Shaping a nanobody against a DUF2199 domain-containing protein from Kribbella

The chemical problem at this site is that aromatic rings sit among charged and polar groups. A binder has to cover the greasy parts without leaving the polar ones stranded, on a surface assembled from helices, strands and loops. The target was a DUF2199 domain-containing protein from Kribbella, possibly just one domain of it, and the binder was a nanobody (VHH). All the structures and binding outcomes here were computed by a model rather than measured.

Target sequence: MPDHTCPTCGGTLDAHHRNVRFTLPDPVLDLPDQERSPDVWMSHDTPVESVMMQVKDVGCFIRVLLPIHLEDGDKLTYGVWLGVPDEKLHEAFAVWWGDPDVYRNLRLDGLLANTIQPWGLLGTPVIATVLDPDQTPYCTESPDHLMTRILHDTWPHDEAAAHLPDR

Starting nanobody: QVQLQESGGGLVQAGGSLRLSCAASGSIGSNFVMGWYRQAPGKEREQVAGIDSGGFSSYADSVKGRFTISRDNDTVYLQMNSLKPEDTAVYYCAAIEMRSERWSSGLSYWGQGTQVTVSS

Predicted starting complex, target first:
């Protein structure tokens, strides 16, 4: 067990920040041989280490960070997949690892490709932008009312921790 | 340290073709994007094209349909067709680590550049 536990809920957290990465987009979970099939391209050798994925006949996905602000000033950050058009995937590929001044202008409009308990949210439209050029883009805006609340409100610590992803 | 060496630059008439090559002095590794950047006098350096070890590629809008990037292990090529005077620049080969956000500091390797001059 990690040494960083929340005094309120007993879950695993470090300092004021916990990174919880989804391994695969939900639409990909039902496919055999997801990691090394010729029908799957990933930006890294494994899905959990990847920030980009193209899956033939399923879609294109870019990893973004979904911040969850907790009552105690703690924060959970979910590394989720965002479904994007093919053209946006290629744009991201061109700038992601290069000049930070170019990367910081990247804007991702897409659909959330993971189910985030307790809220659900699969298919929710989200805008992600680069807040720090040394980090993956953050979800910052959404036309969806529930997602907007999630991005801006503080959430009960016990509720968020009870639903940590296992994928 | 890995060194990148470009070749194939030169002077060409508008409408002509050139093929740039870039070879690494050692192994780059599978998690690198290799590609080409260019810089014209007084301009900022811009990406021209990039390709990963699996063949996933991207192109600047200004060169789509005219340039083709390809890669064979640690050697990358840029086939430049239908060249225009505005393609005149120093072309740099680069290899840039495709970082995982959890594993952080990225490596990059750059060549010395090769001049491409397109006369009208």
């Amino acid at each position: 067990m990690p040494d960083h536990t929340c005094p309120t809920c007993g879950g695993t957290l470090d300092a004021h920040h916990r990174n919880v990465r989804f391994t695969l987009p939900d639409p990909v979970l039902d496919l055999p041989d997801q990691e090394r099939s010729p029908d799957v391209w990933m930006s890294h050798d494994t899905p959990v280490e990847s920030v980009m994925m193209q899956v033939k006949d399923v879609g294109c996905f870019i990893r973004v960070l979904l911040p969850i602000h907790l009552e105690d000033g703690d924060k959970l950050t979910y590394g989720v997949w965002l479904g994007v058009p093919d053209e946006k995937l290629h744009e991201a590929f061109a700038v992601w690892w290069g000049d930070p001044d170019v990367y910081r202008n990247l804007r991702l409009d897409g659909l959330l490709a993971n189910t985030i308990q307790p809220w659900g949210l699969l298919g929710t439209p989200v805008i992600a932008t680069v807040l720090d050029p040394d980090q993956t883009p953050y979800c910052t805006e959404s036309p969806d009312h529930l997602m907007t609340r999630i991005l801006h409100d503080t959430w009960p610590h016990d509720e968020a921790a009870a639903h940590l992803p296992d994928r | 340290q890995v060194q990148l060496q470009e070749s194939g630059g030169g002077l060409v008439q508008a409408g002509g073709s050139l093929r740039l090559s870039c070879a690494a002095s050692g192994s780059i590794g599978s998690n690198f994007v290799m590609g080409w950047y260019r810089q014209a006098p007084g301009k900022e350096r811009e990406q021209v094209a990039g390709i990963d070890s699996g063949g996933f590629s991207s192109y600047a809008d200004s060169v789509k349909g005219r340039f083709t990037i390809s890669r064979d292990n640690d050697t990358v090529y840029l086939q430049m067709n239908s060249l225009k005077p505005e393609d005149t620049a120093v072309y740099y080969c680069a290899a840039i680590e495709m970082r995982s956000e959890r594993w952080s500091s990225g490596l990059s390797y750059w060549g010395q550049g090769t001049q491409v001059t397109v006369s009208s």

Residues are numbered sequentially along each chain, not by an antibody scheme. At the start, the nanobody's CDR2 lay against the target's Trp41 and the helix bearing His90 and Phe93, while CDR3 reached Trp97, Glu49 and Arg21. Each round made one change to the best design so far, the template, and was judged against it.

Round 1 changed Ser58 to Trp in CDR2, and predicted binding was reduced. The serine had rested against the target's Phe93 and Ala94, and the tryptophan kept those neighbours while adding His90. The contacts alone do not explain the loss, though a bulky indole may have been an awkward fit so close to the helix.

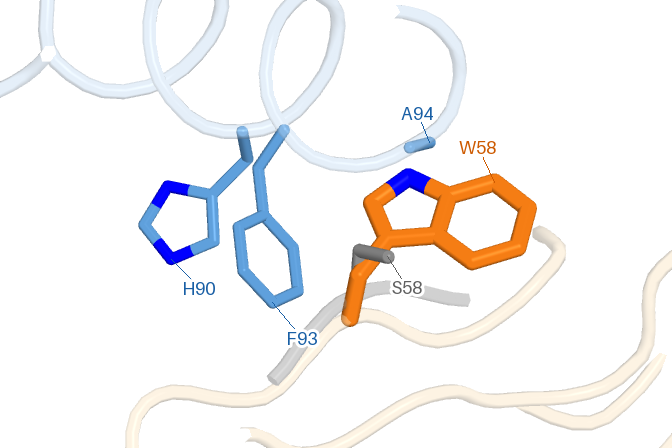
Ser58 to Trp beside target His90, Phe93 and Ala94, with the old side chain gray, the new one orange and target residues blue, as in all the close-ups. Throughout, dashed lines are the polar contacts of just the one model drawn; the description keeps to bonds found in a majority of the models.

In round 2, Phe56 to Asp, also in CDR2, greatly reduced predicted binding. The phenyl ring had nestled among the target's Trp41, Gln54, Leu89, His90 and Phe93, whereas the variant could not be placed reliably on the target. A carboxylate is costly to strip of water, and this largely nonpolar cluster probably offered little in return.

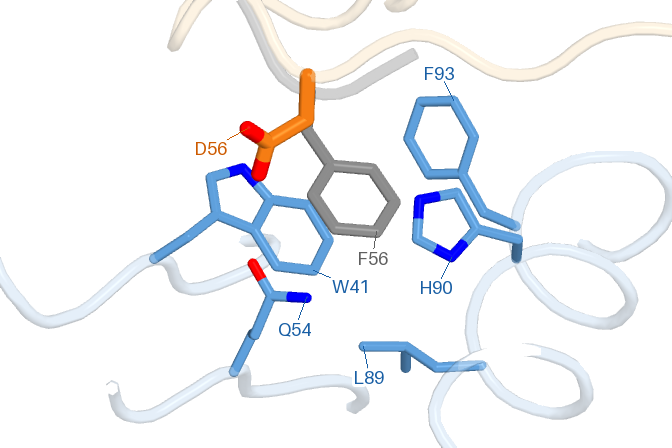
Phe56 to Asp, laid onto the template's pose, with target Trp41, Gln54, Leu89, His90 and Phe93.

Round 3 took Arg102 to Phe in CDR3 and left predicted binding essentially unchanged. The arginine had no consistent partner, and the phenylalanine only grazed the target's Arg21. The nanobody shifted, gaining CDR1 contacts with target His44, Asp45 and Trp97 but losing others, including that of its Met98 with Trp97. Gains and losses seem to have cancelled, and the arginine stayed.

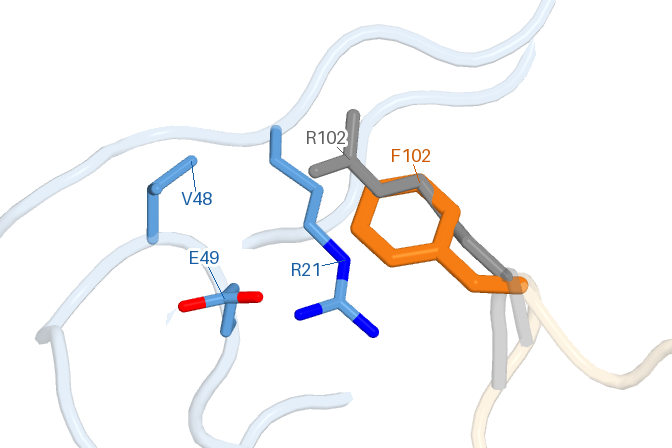
Arg102 to Phe with target Arg21, Val48 and Glu49.

With Ser57 to Trp in round 4, predicted binding improved. This CDR2 serine had only brushed the target's His90 and Phe93. The tryptophan lay against His90, and its backbone hydrogen-bonded to that residue. A broad indole suits a histidine ring, and it may have steadied the loop against the helix. CDR3 also gained contacts, through Ser100 with target His44 and through Arg102 with target Asp134 and Gln135. This design became the template.

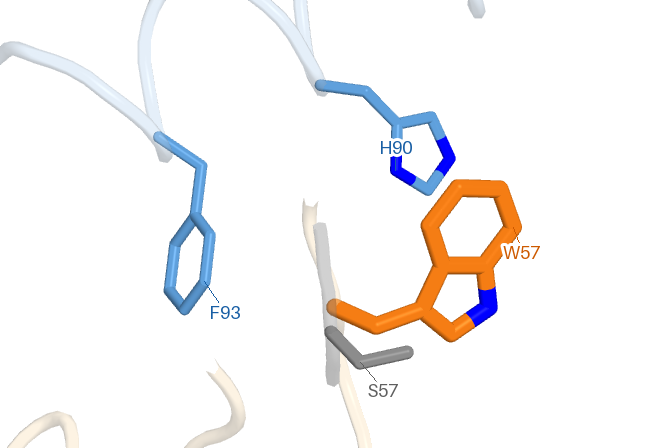
Ser57 to Trp with target His90 and Phe93.

Round 5 changed Trp103 to Pro in CDR3, and predicted binding improved. The tryptophan had been attached by a main-chain hydrogen bond to the backbone of the target's Asp134. Proline instead tucked against target Trp96, Tyr103, Asp134 and Gln135.

Its neighbours rearranged too. The nanobody's Arg102 left target Trp96, Tyr103 and Pro133 and formed a salt bridge with Asp134, while Ser104 hydrogen-bonded to the same aspartate through both backbone and side chain. Proline restricts the backbone, so it plausibly held CDR3 in a shape that gathered polar groups around the carboxylate. The template now carried both Trp57 and Pro103.

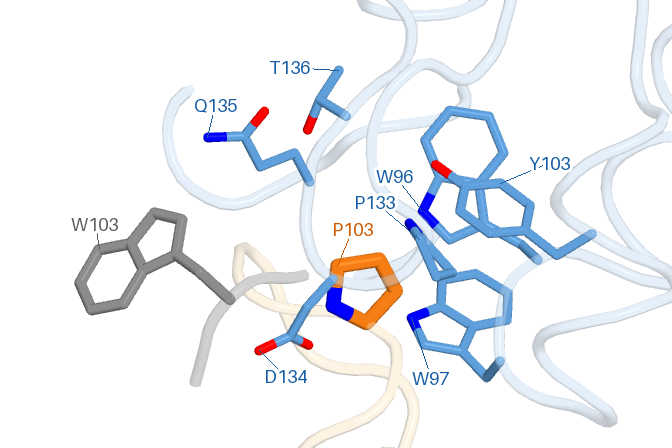
Trp103 to Pro, with the old binder laid onto the new pose, near target Trp96, Tyr103, Asp134 and Gln135.

Predicted binding was reduced in round 6, when the nanobody's Ser104 went to Asp. The serine had touched the target's Pro100 and hydrogen-bonded to Asp134. Its replacement put one negative charge close to another, and the neighbouring Ser105 also lost its hydrogen bonds to Asp134. Farther off, the nanobody's Ser100 lost its bond to the backbone of target Glu49. Repulsion between the carboxylates is the likely cause.

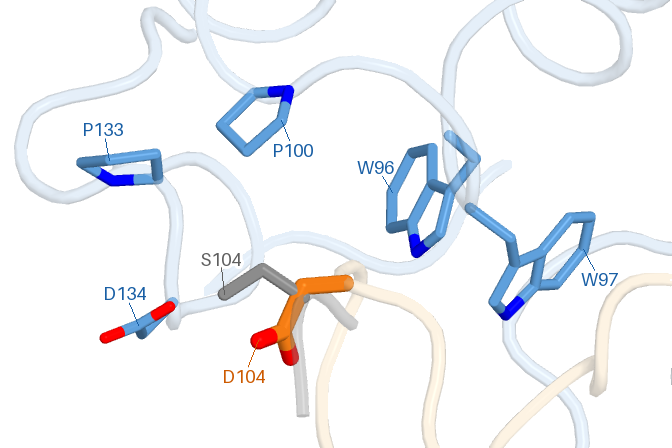
Ser104 to Asp with target Pro100, Pro133 and Asp134.

Round 7, Asp52 to Gly in CDR2, reduced predicted binding sharply. The aspartate had hydrogen-bonded to the target's Trp41 and sat against both Trp41 and Phe93, while glycine hardly reached Phe93. Some CDR3 contacts with target Asp134 went as well, and new hydrogen bonds elsewhere did not compensate. An indole NH is a natural partner for a carboxylate, although this change could not separate the lost bond from lost packing or a looser loop.

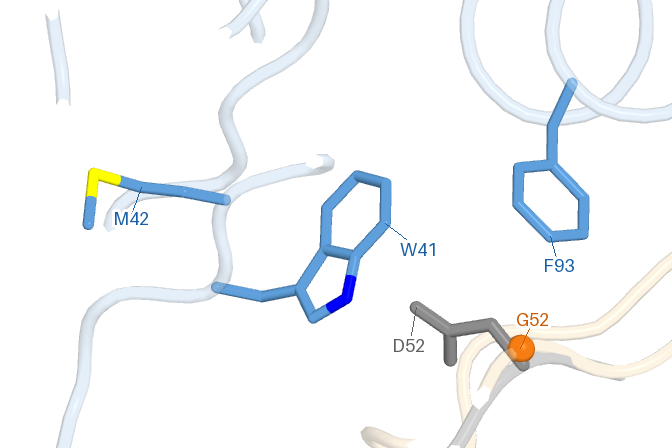
Asp52 to Gly with target Trp41, Met42 and Phe93.

Round 8 tried Phe56 to Asn, which cut predicted binding heavily. In place of the ring's seat among the target's Trp41, Leu89 and Phe93, there was no dependable bound arrangement. Asparagine is neutral, so charge alone was unlikely to explain the earlier aspartate result. Both residues are small and polar, which appeared to suit this cluster poorly.

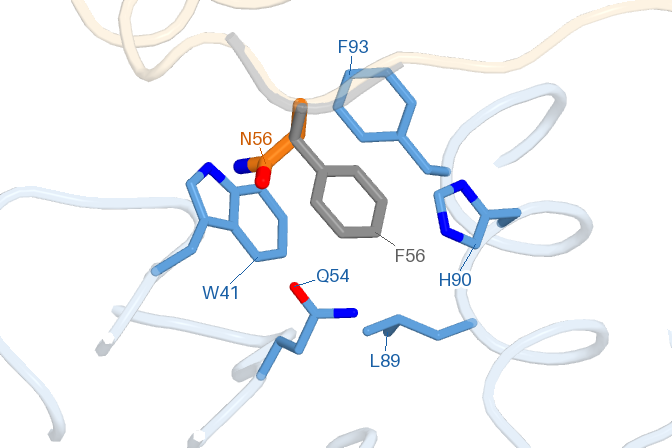
Phe56 to Asn, laid onto the template's pose, with target Trp41, Gln54, Leu89, His90 and Phe93.

Changing Pro103 to Glu in round 9 reduced predicted binding. Proline's packing against the target's Trp96, Tyr103, Asp134 and Gln135 gave way to a main-chain hydrogen bond with Asp134, like the one the original tryptophan had made. The nanobody's Arg102 abandoned its salt bridge and returned to target Trp96 and Tyr103. The loop seemed to have slipped back toward its earlier arrangement.

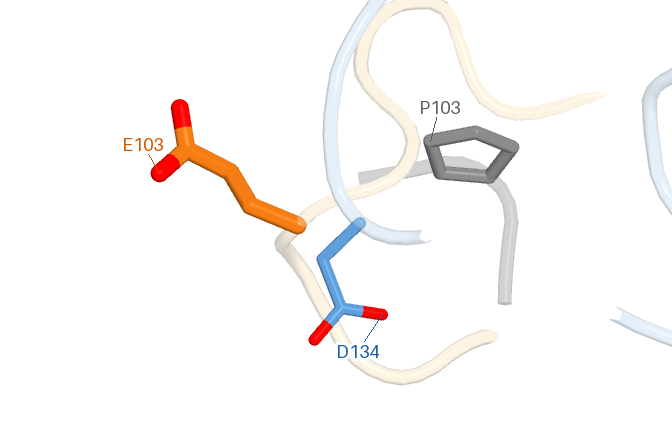
Pro103 to Glu, with the old binder laid onto the new pose, beside target Asp134.

In round 10, Ser58 to Gly, predicted binding was reduced. Serine's contact with the target's Phe93 and Ala94 dwindled to a faint touch, although the nanobody's framework residue Gln47 gained a hydrogen bond to the backbone of Ala94. Taken with the tryptophan result, this suggested that the position needed a modest side chain, enough to meet the helix without crowding it.

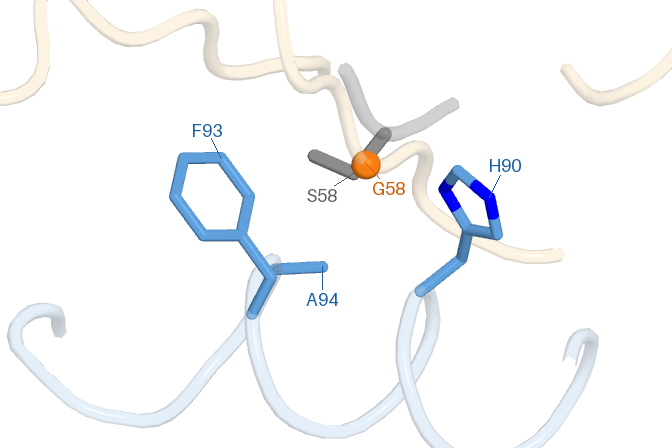
Ser58 to Gly with target His90, Phe93 and Ala94.

Round 11 changed Pro103 to Ala, and the result was reduced predicted binding. Alanine lost proline's packing and only skimmed the target's Asp134, while the nanobody's Arg102 and Ser104 lost their salt bridge and hydrogen bonds to that residue. Being small and nonpolar was apparently not enough, which pointed to the proline ring itself.

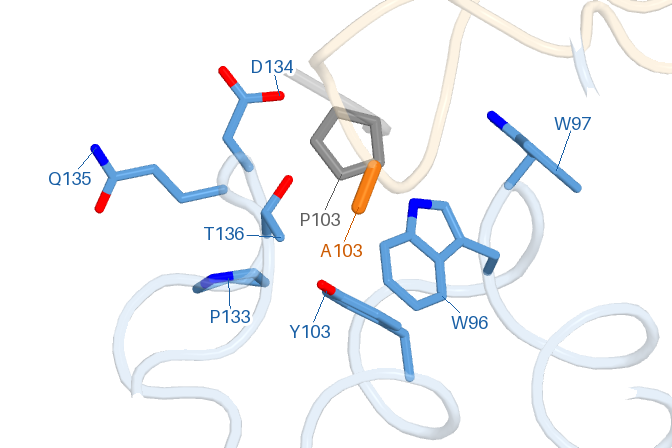
Pro103 to Ala with target Trp96, Tyr103, Asp134 and Gln135.

Pro103 to Met, in round 12, likewise reduced predicted binding. Despite its length, methionine made only slight contact with the target's Asp134 and did not take over proline's other partners. The nanobody's Arg102 again traded its salt bridge for target Trp96 and Tyr103, and Ser104 lost its side-chain bond to Asp134. A flexible hydrophobic chain seemed no substitute for a constrained backbone.

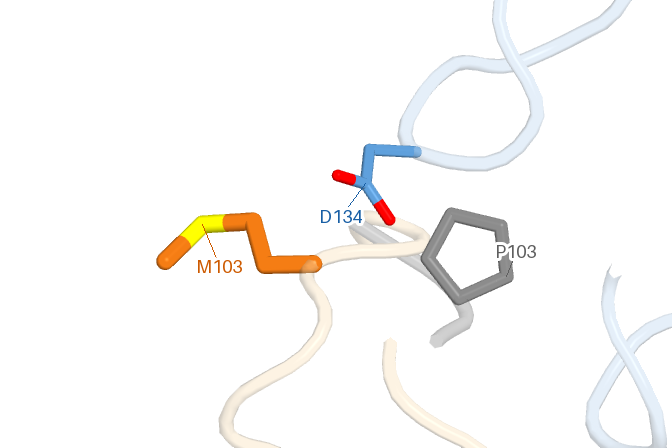
Pro103 to Met, with the old binder laid onto the new pose, beside target Asp134.

Round 13 changed Met98 to Trp in CDR3, and predicted binding was greatly reduced. Methionine had fitted against the target's Ser43 and Trp97, and tryptophan kept these while adding Trp41. However, the nanobody's Arg99 lost its backbone hydrogen bond to target Trp97, and Ser100 lost its hold on target Glu49. The rigid indole probably displaced the adjoining stretch of loop, costing more than its extra contact was worth.

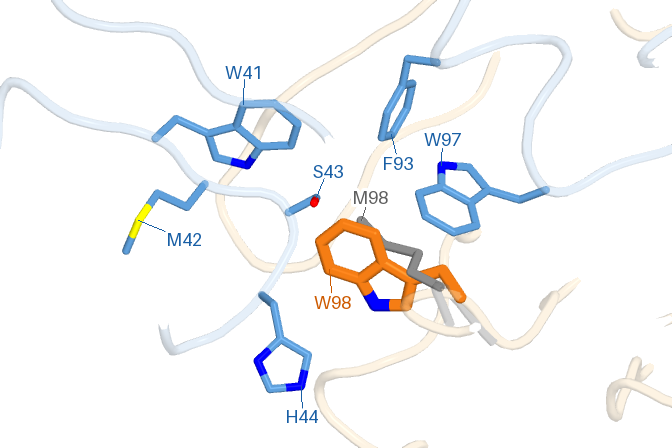
Met98 to Trp with target Trp41, Ser43 and Trp97.

For Phe56 to Leu in round 14, predicted binding was about the same. Leucine no longer reached the target's Gln54 but still met Trp41, Leu89, His90 and Phe93, so an aromatic ring appeared dispensable. Leucine resembles aspartate and asparagine in shape, which made its hydrophobicity the likely difference. The template kept phenylalanine.

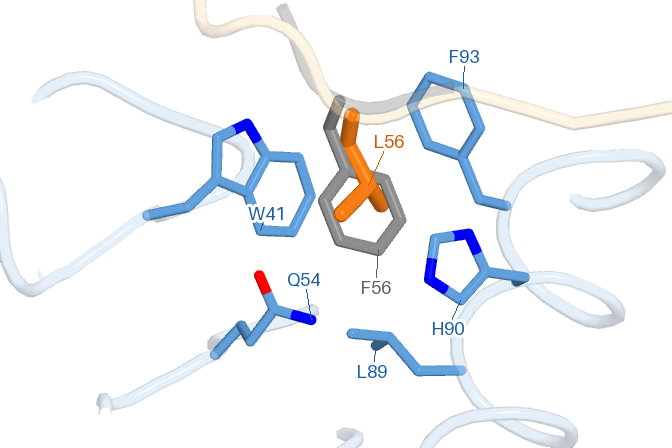
Phe56 to Leu with target Trp41, Gln54, Leu89, His90 and Phe93.

Round 15, Ser104 to Gln, left predicted binding effectively unchanged. Glutamine retained the backbone hydrogen bond to the target's Asp134 and the contact with target Pro100. It also touched target Pro133, and its side chain bonded to the backbone of target Gly98 instead of to Asp134. The position thus seemed to tolerate a longer neutral polar residue, but serine was retained.

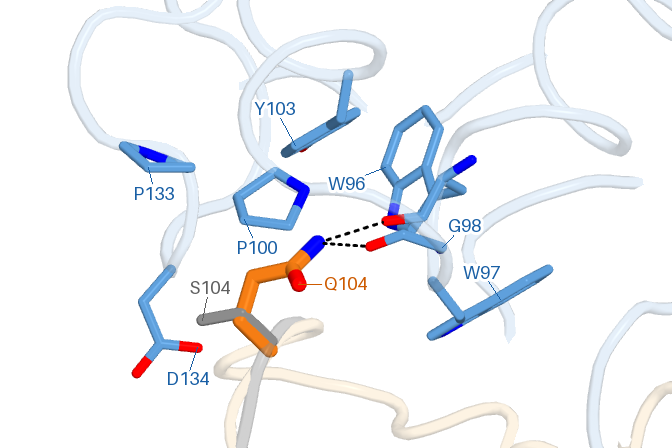
Ser104 to Gln with target Gly98, Pro100, Pro133 and Asp134.

Predicted binding held level in round 16, which changed Gly50 to Ser in CDR2. Serine settled against the target's Phe93, which glycine had scarcely reached. Meanwhile the nanobody's Ser58 came off Phe93 and hydrogen-bonded to the backbone of target His90. This looked like an even exchange, and the change was not carried forward.

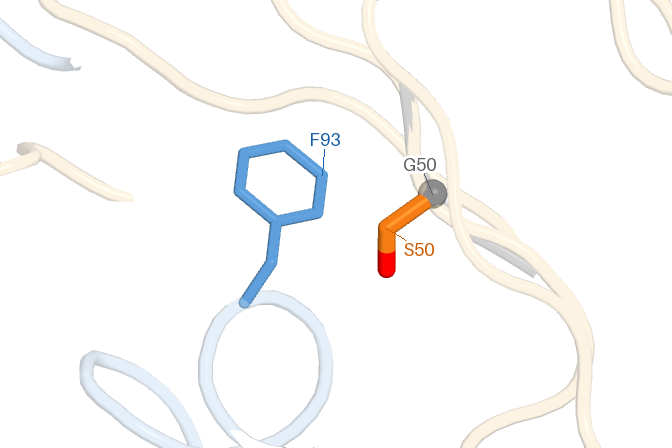
Gly50 to Ser with target Phe93.

In round 17, Pro103 to His reduced predicted binding. Histidine merely brushed the target's Asp134 and reproduced none of proline's close packing. The salt bridges from the nanobody's Arg102 to Asp134 and from its Glu101 to target Arg21 both disappeared. A ring in the side chain evidently could not do the job of one that closes onto the backbone.

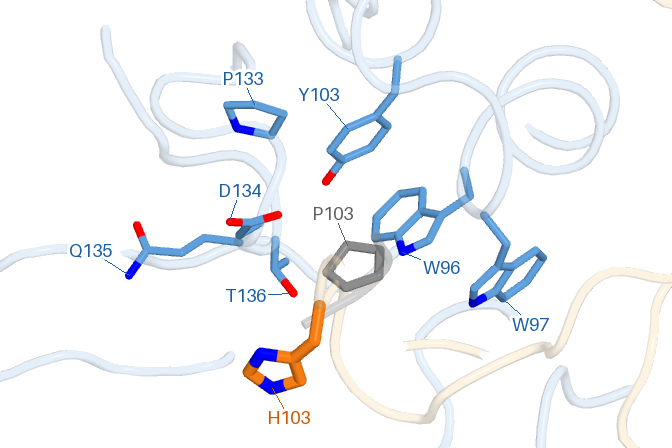
Pro103 to His with target Trp96, Tyr103, Asp134 and Gln135.

Round 18 changed Phe56 to Val, and predicted binding was strongly reduced. Where phenylalanine had spanned the target's Trp41, Leu89, His90 and Phe93, the valine variant had no trustworthy placement. Valine is hydrophobic but shorter than leucine and branches next to the backbone, so the position probably needed reach as well as a nonpolar surface.

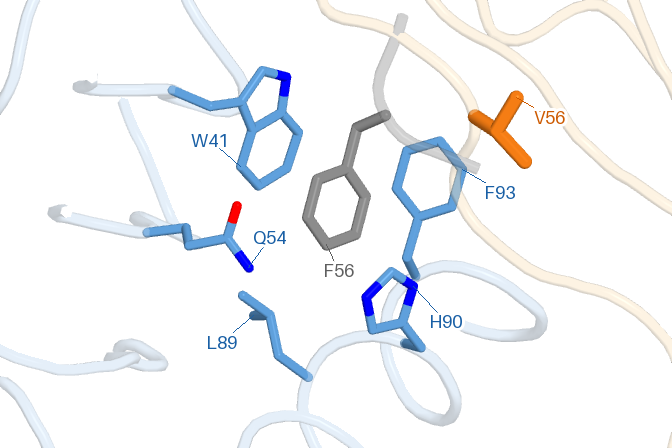
Phe56 to Val, laid onto the template's pose, with target Trp41, Gln54, Leu89, His90 and Phe93.

The best design overall was the template from round 5, which carried Ser57 to Trp and Trp103 to Pro. Its predicted binding was greatly improved over the start, and its interface was modelled with confidence.

Final nanobody: QVQLQESGGGLVQAGGSLRLSCAASGSIGSNFVMGWYRQAPGKEREQVAGIDSGGFWSYADSVKGRFTISRDNDTVYLQMNSLKPEDTAVYYCAAIEMRSERPSSGLSYWGQGTQVTVSS

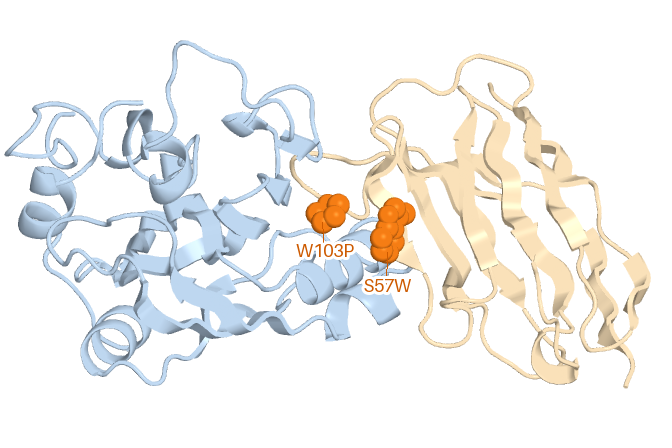
The whole final complex, with the target pale blue, the nanobody pale orange and the side chains that differ from the start as orange spheres.

The predictions favored a binder that held this target in two main places. Around the target's Trp41, Leu89, His90 and Phe93, they favored a hydrophobic side chain with enough reach at nanobody position 56, either Phe or Leu, together with Asp52 bonded to Trp41, Trp57 against His90 and a small serine at 58. Around the target's Asp134, they favored Pro103 in the nanobody, flanked by Arg102 for the salt bridge and neutral hydrogen-bonding residues at 104 and 105. Between these patches, the flexible Met98 suited the space beside target Trp97.

The changes to avoid, going by the same predictions, were short or polar residues at 56, glycine at 52 or 58, tryptophan at 58 or 98, a negative charge at 104, and every alternative to proline tried at 103. Added bulk was no benefit in itself when it came at the expense of the neighbouring loop's hydrogen bonds.